The target is a Type VI secretion protein from Enterobacteriaceae.

Target sequence: MKTLHLDLRAREGVNNNAKGASLATVVRIYQLKDRQAFDNTDYPSLFAGDGQALQADRVAEKDVRLRPGESVTVDMPMETSAQFVAVAAMFIDPDLTQNSWRLVLTRDELDPARPRIIEASQNQLTLHPFKEK

Starting minibinder sequence: NLAFYKAFAKMASGLSASSLYKLFVKLQEIYKNASDEDKDEFMVLFDIVYDAIEDARKAEEAEEDNQ

Structure prediction before any mutation:
């Protein structure tokens, strides 16, 4: 059985403007049967569309408030039908060309004993690679 | 303008999470085209909406638990 086990780490400069002022943000975590709809849904539709775009694929979701310099642990059972974990941040000024406001993990990239670390820095989410300490 | 921010916060506290997400995206559209001076004031508005979203989501989850 897989466990969704994440460590969300916000840098002090998370969710900042051009002058470097930072805000807390909201990070949304989805468990999905398939990733295609998530990958093809734009930022406003994902957050402001009442979940309609992901209705067929979404089996679980959670919102987490993430403040500058804060680390938050997320522990959820991985639903048996979920093949992907999608993570998206409600940044005030997201980079919509690189789509660094979101990322996807496969079910196989999860480890029940070792949380996956996702860093939120400025307007970007980065998955730390799984490797030796 | 403190009075405006207080009125905005009161309005936001009365909205559902769905409405707050839509408000947030609308504020982003306006923010993107705002002058540099005005953009600083939007930081206060975004912070108010983030807080309201957190509160609305908690209230809606509590209501779902009672059903």
């Amino acid at each position: 059985m897989k466990t969704l086990h994440l460590d969300l780490r916000a840098r002090e400069g998370v969710n900042n403007n051009a002058k470097g002022a930072s805000l807390a943000t909201v990070v949304r975590i989805y468990q999905l049967k398939d990733r295609q709809a998530f990958d093809n849904t734009d930022y406003p539709s994902l957050f402001a569309g009442d979940g309609q775009a992901l209705q067929a694929d979404r089996v679980a979701e959670k919102d987490v408030r993430l403040r500058p310099g804060e680390s938050v642990t997320v522990d959820m059972p991985m639903e048996t039908s979920a093949q992907f974990v999608a993570v998206a941040a409600m940044f005030i000024d997201p980079d919509l060309t690189q789509n660094s406001w979101r990322l996807v993990l496969t079910r196989d990239e999860l480890d029940p004993a070792r949380p996956r670390i996702i860093e939120a820095s400025q307007n970007q989410l980065t998955l730390h690679p799984f490797k030796e300490k | 303008n403190l009075a405006f921010y207080k009125a905005f916060a009161k309005m936001a506290s009365g909205l559902s999470a769905s409405s707050l997400y839509k408000l947030f995206v609308k504020l982003q559209e306006i923010y993107k085209n705002a002058s540099d001076e005005d953009k600083d004031e939007f930081m206060v508005l975004f912070d108010i909406v983030y807080d309201a979203i957190e509160d609305a989501r908690k209230a809606e989850e509590a209501e779902e638990d009672n059903q």

All structures and binding outcomes here are computational predictions, and none has been measured.

The first mutant combines Y21R in the binder's helix 2 with R57S in helix 3, and it ranks better than the starting design. Y21 hydrogen-bonds to target R28 and D63. Arginine forms a salt bridge with D63 and still lies against target M90, though it brings its positive charge near R28. S57 replaces the old salt bridges to target E61 and D63 with a hydrogen bond to D63. Either mutation could account for the gain, and both enter the baseline.

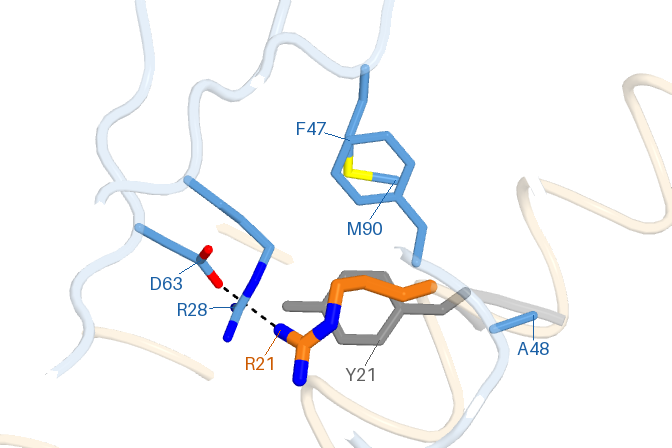
Y21R beside target R28, F47, A48, D63 and M90, with the old side chain gray, the new one orange and target residues blue. These views use one predicted model apiece and draw its polar contacts as dashes; the description keeps to bonds found in a majority of the models.

Q28V, in helix 2, ranks about level with the baseline and is not kept. Glutamine hydrogen-bonds to target Y43 and the backbone of F91 and I92, which valine hardly reaches. New nonpolar contacts from binder F24, V25 and Y31 may offset the loss.

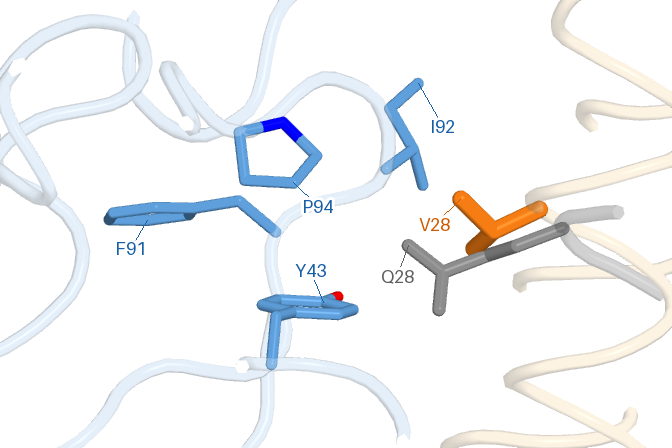
Q28V with target Y43, F91, I92 and P94.

D51E, in helix 3, is predicted to strengthen binding and joins the baseline. Aspartate forms a salt bridge with target R65, whereas the longer glutamate simply rests against it. Binder F24 gains contact with target I92, but binder Y50 loses some of its own contacts, so the structure offers no clear reason for the improvement.

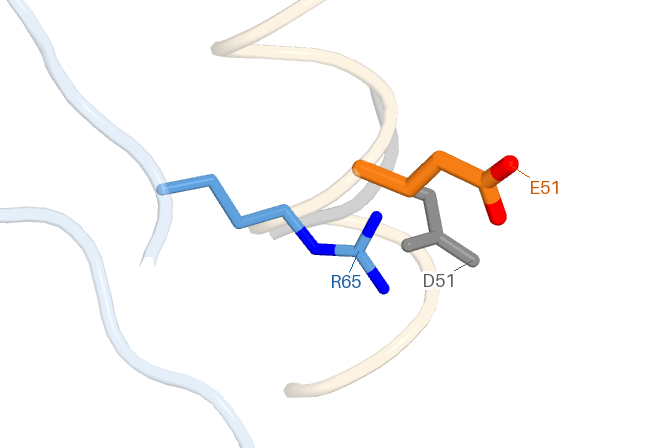
D51E with target R65.

On the updated baseline, Q28V again leaves the ranking essentially unchanged. Valine gives up the same hydrogen bonds and only grazes target I92. Those bonds appear to add little net benefit, although glutamine stays.

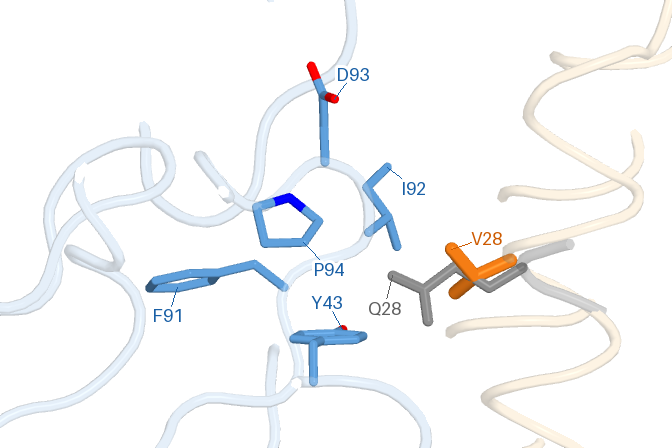
Q28V with target Y43, F91, I92, D93 and P94.

The helix 3 mutant M43D ranks worse. Methionine stretches across target N17, A21, L23 and I92. Aspartate hydrogen-bonds to N17 and keeps L23 but loses the rest. A short, charged side chain probably suits this largely nonpolar patch poorly.

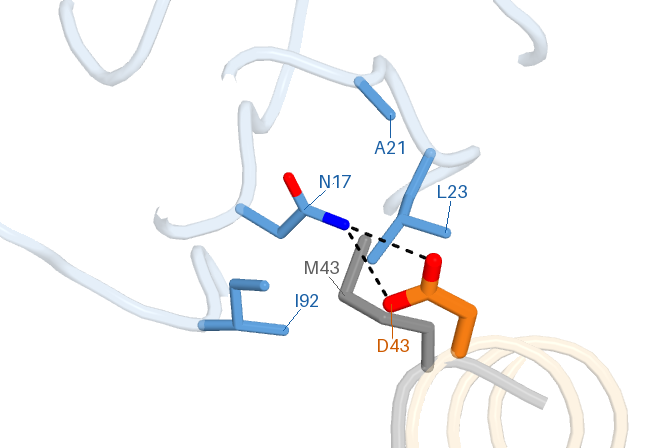
M43D with target N17, A21, L23 and I92.

Pairing S18A in helix 2 with D47E in helix 3 makes no appreciable difference, and neither is adopted. Alanine loses serine's hydrogen bond to target D50. Glutamate preserves the contact with target L23 and the salt bridge to R65, adding a hydrogen bond to the backbone of A24. The effects could be small or could cancel.

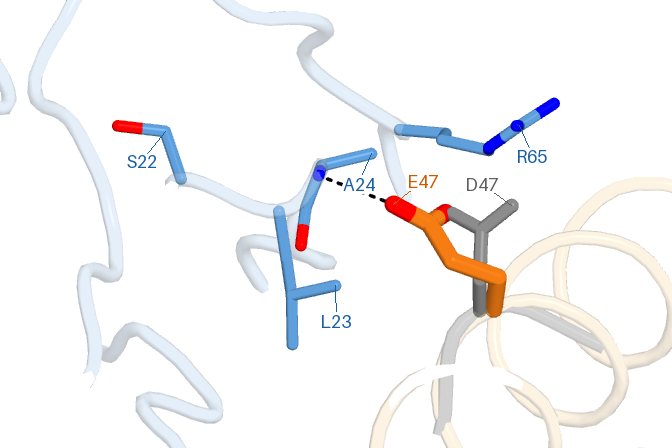
D47E with target S22, L23, A24 and R65.

Y50L, in helix 3, is predicted to weaken binding. Tyrosine covers target L23, A24, T25 and V26 and hydrogen-bonds to N15 and the M90 backbone. Leucine retains only V26, and the salt bridge from binder D47 to target R65 also disappears. Leucine seems too small to cover this surface.

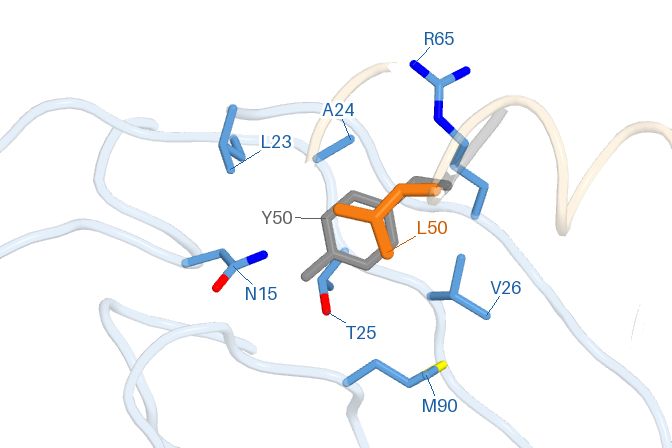
Y50L with target N15, L23, A24, T25, V26, R65 and M90.

With F46K in helix 3, the design ranks far worse. Phenylalanine sits against target L23 and I92, while lysine scarcely meets I92. The binder shifts on the target, and its R21 loses the salt bridge to target D63. Replacing a ring with a charge beside these hydrophobic residues probably unsettles the wider interface.

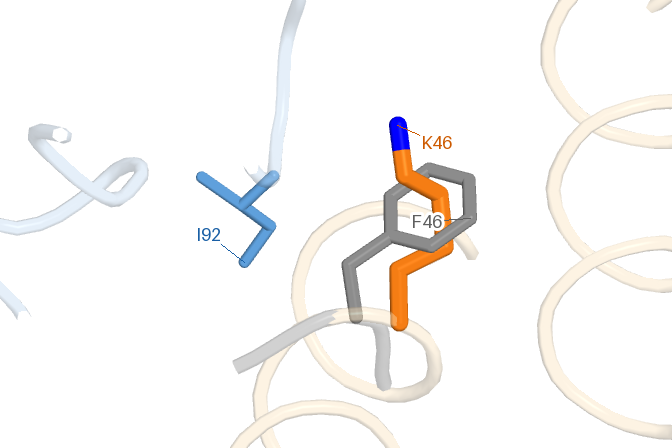
F46K with target I92, the old binder laid onto the new pose.

The double mutant R21L, E54D falls far below the baseline in rank. Binder R21, which in this baseline forms salt bridges with target D50 and D63, becomes a leucine touching target F47 and M90. In helix 3, the shorter D54 still contacts target R65 but loses glutamate's salt bridge to it. Lost charge pairing is a plausible cause, though the cost cannot be divided between the mutations.

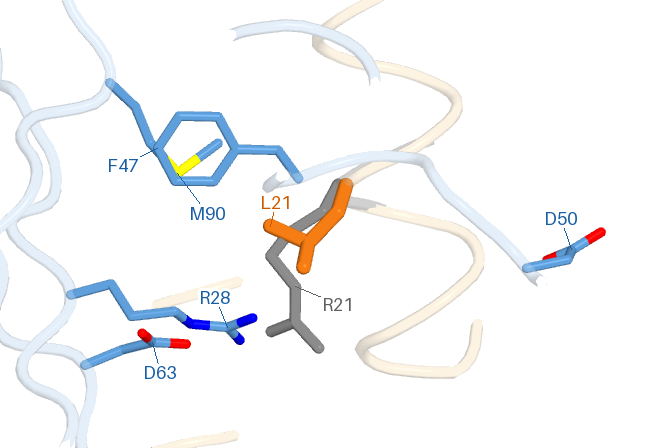
R21L with target R28, F47, D50, D63 and M90.

D47E alone ranks about the same as the baseline and is set aside. Glutamate again keeps target L23 and R65 and reaches the A24 backbone, with no evident benefit. This suggests that S18A was also close to neutral in the earlier pair.

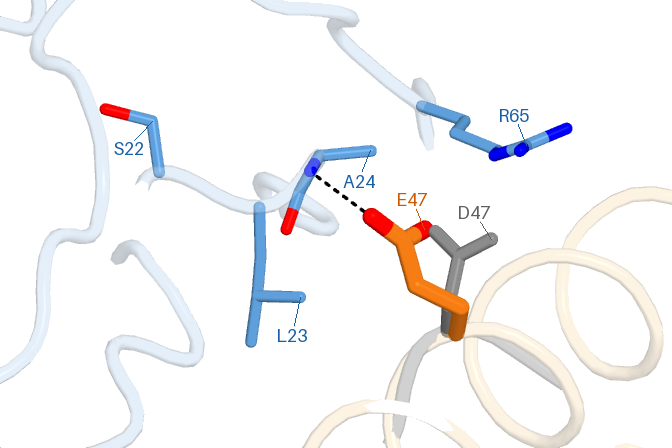
D47E with target S22, L23, A24 and R65.

R21I and F24V, both in helix 2, are together predicted to weaken binding greatly. Like leucine, isoleucine exchanges the salt bridges to target D50 and D63 for contact with target F47. V24 keeps target M90 but no longer reaches I92. Both mutants with an aliphatic residue at 21 fare badly, which points to the arginine, but each carries another mutation that could be responsible.

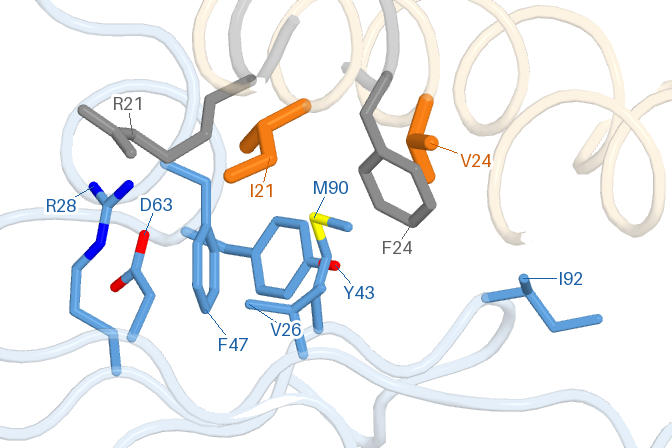
R21I and F24V with target V26, R28, Y43, F47, D63, M90 and I92.

S57D ranks much worse. Serine hydrogen-bonds to target D63, whereas aspartate places a negative charge next to it, and binder I53 loses its contact with D63 as well. Repulsion between the carboxylates is the likely explanation.

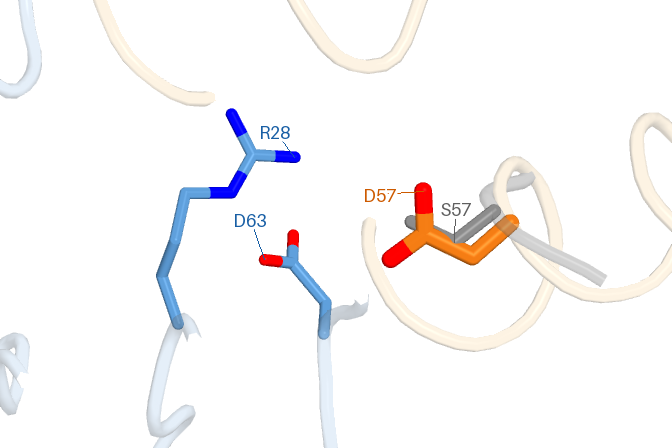
S57D with target R28 and D63.

Combining M43L with Y50L brings a large drop in rank. L43 holds only target L23, losing N17, A21 and I92, and L50 again holds only V26. The drop is steeper than for Y50L alone, suggesting that methionine's reach matters as well as its nonpolar character.

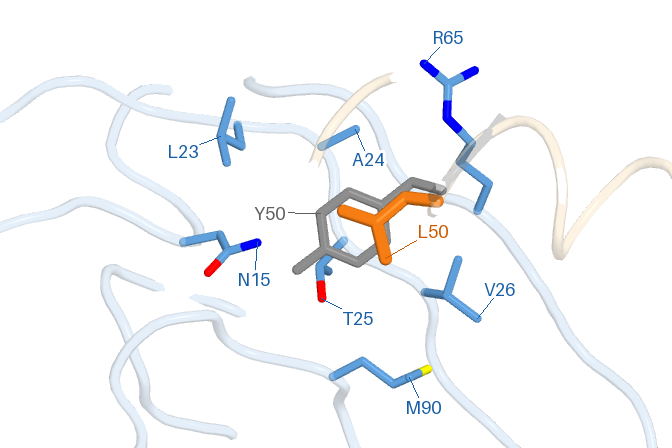
Y50L with target N15, L23, A24, T25, V26, R65 and M90.

Y50F leaves predicted binding about where it was and is not carried forward. Phenylalanine cannot make the hydrogen bonds to target N15 and M90, but it covers target L23 through V26 and contacts M90. Set beside Y50L, this implies that the ring matters more than the hydroxyl.

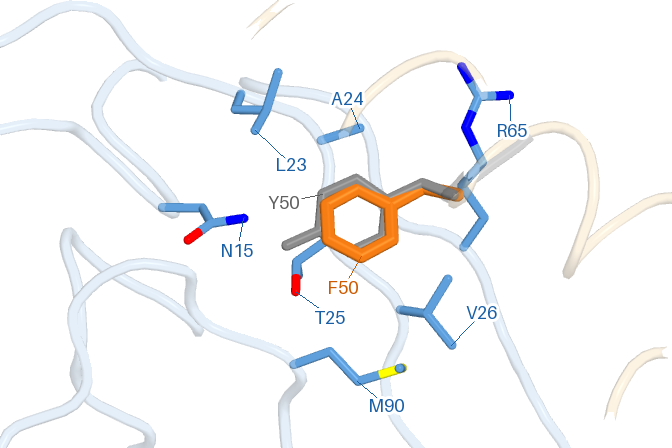
Y50F with target N15, L23, A24, T25, V26, R65 and M90.

The mutant carrying Q28I and E51T ranks alongside the baseline without replacing it. Isoleucine keeps contact with target I92 while giving up glutamine's hydrogen bonds, and threonine hydrogen-bonds to target R65. The result agrees with the tolerance seen for Q28V and hints that position 51 can do without a charge.

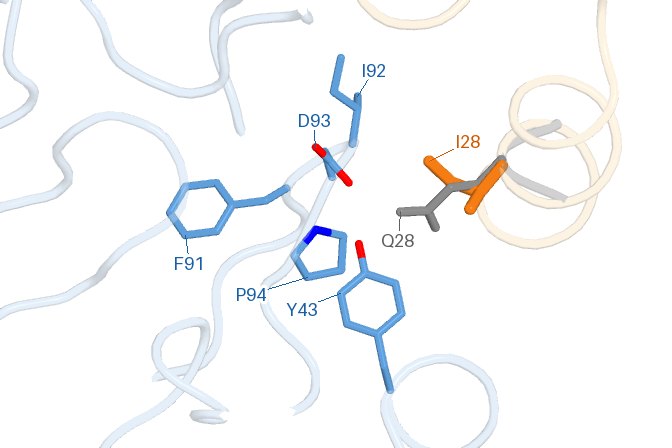
Q28I with target Y43, F91, I92, D93 and P94.

Y50F with E51Q also produces no clear change in rank, so the baseline stands. The ring covers the same target surface as in Y50F alone, while glutamine lies against target R65 and hydrogen-bonds to it. Since Y50F is neutral by itself, glutamine appears to be an adequate substitute for glutamate.

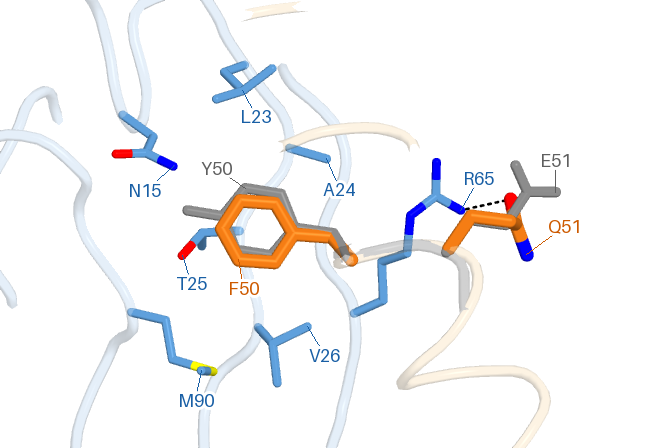
Y50F and E51Q with target N15, L23, A24, T25, V26, R65 and M90.

The best design carries Y21R, D51E and R57S. It ranks far better than the start, and its interface is predicted with confidence.

Final sequence: NLAFYKAFAKMASGLSASSLRKLFVKLQEIYKNASDEDKDEFMVLFDIVYEAIEDASKAEEAEEDNQ

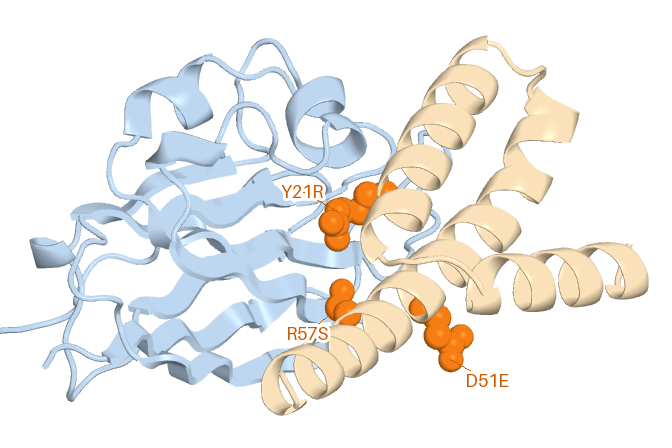
The final complex, with the target pale blue, the binder pale orange and side chains that differ from the start as orange spheres.

The predictions favor a binder that covers the target's nonpolar surface around L23, V26, M90 and I92 with large side chains from helix 3. That means methionine at binder position 43, phenylalanine at 46, and tyrosine or phenylalanine at 50. They disfavor aspartate at 43, lysine at 46 and leucine at 50, and probably leucine at 43 too.

Around the target's acidic D50 and D63, the predictions favor arginine at binder position 21 together with serine at 57. Aspartate at 57 is one to avoid. Aliphatic residues at 21, valine at 24 and aspartate at 54 appear only in poorly ranked pairs, so keeping binder R21, F24 and E54 is the cautious choice.

Facing target R65, binder position 47 accepts either acid, while 51 ranks better with glutamate than aspartate and seems to tolerate glutamine or threonine. Binder positions 18 and 28 appear the most forgiving, as their hydrogen bonds can be lost with little predicted effect on binding.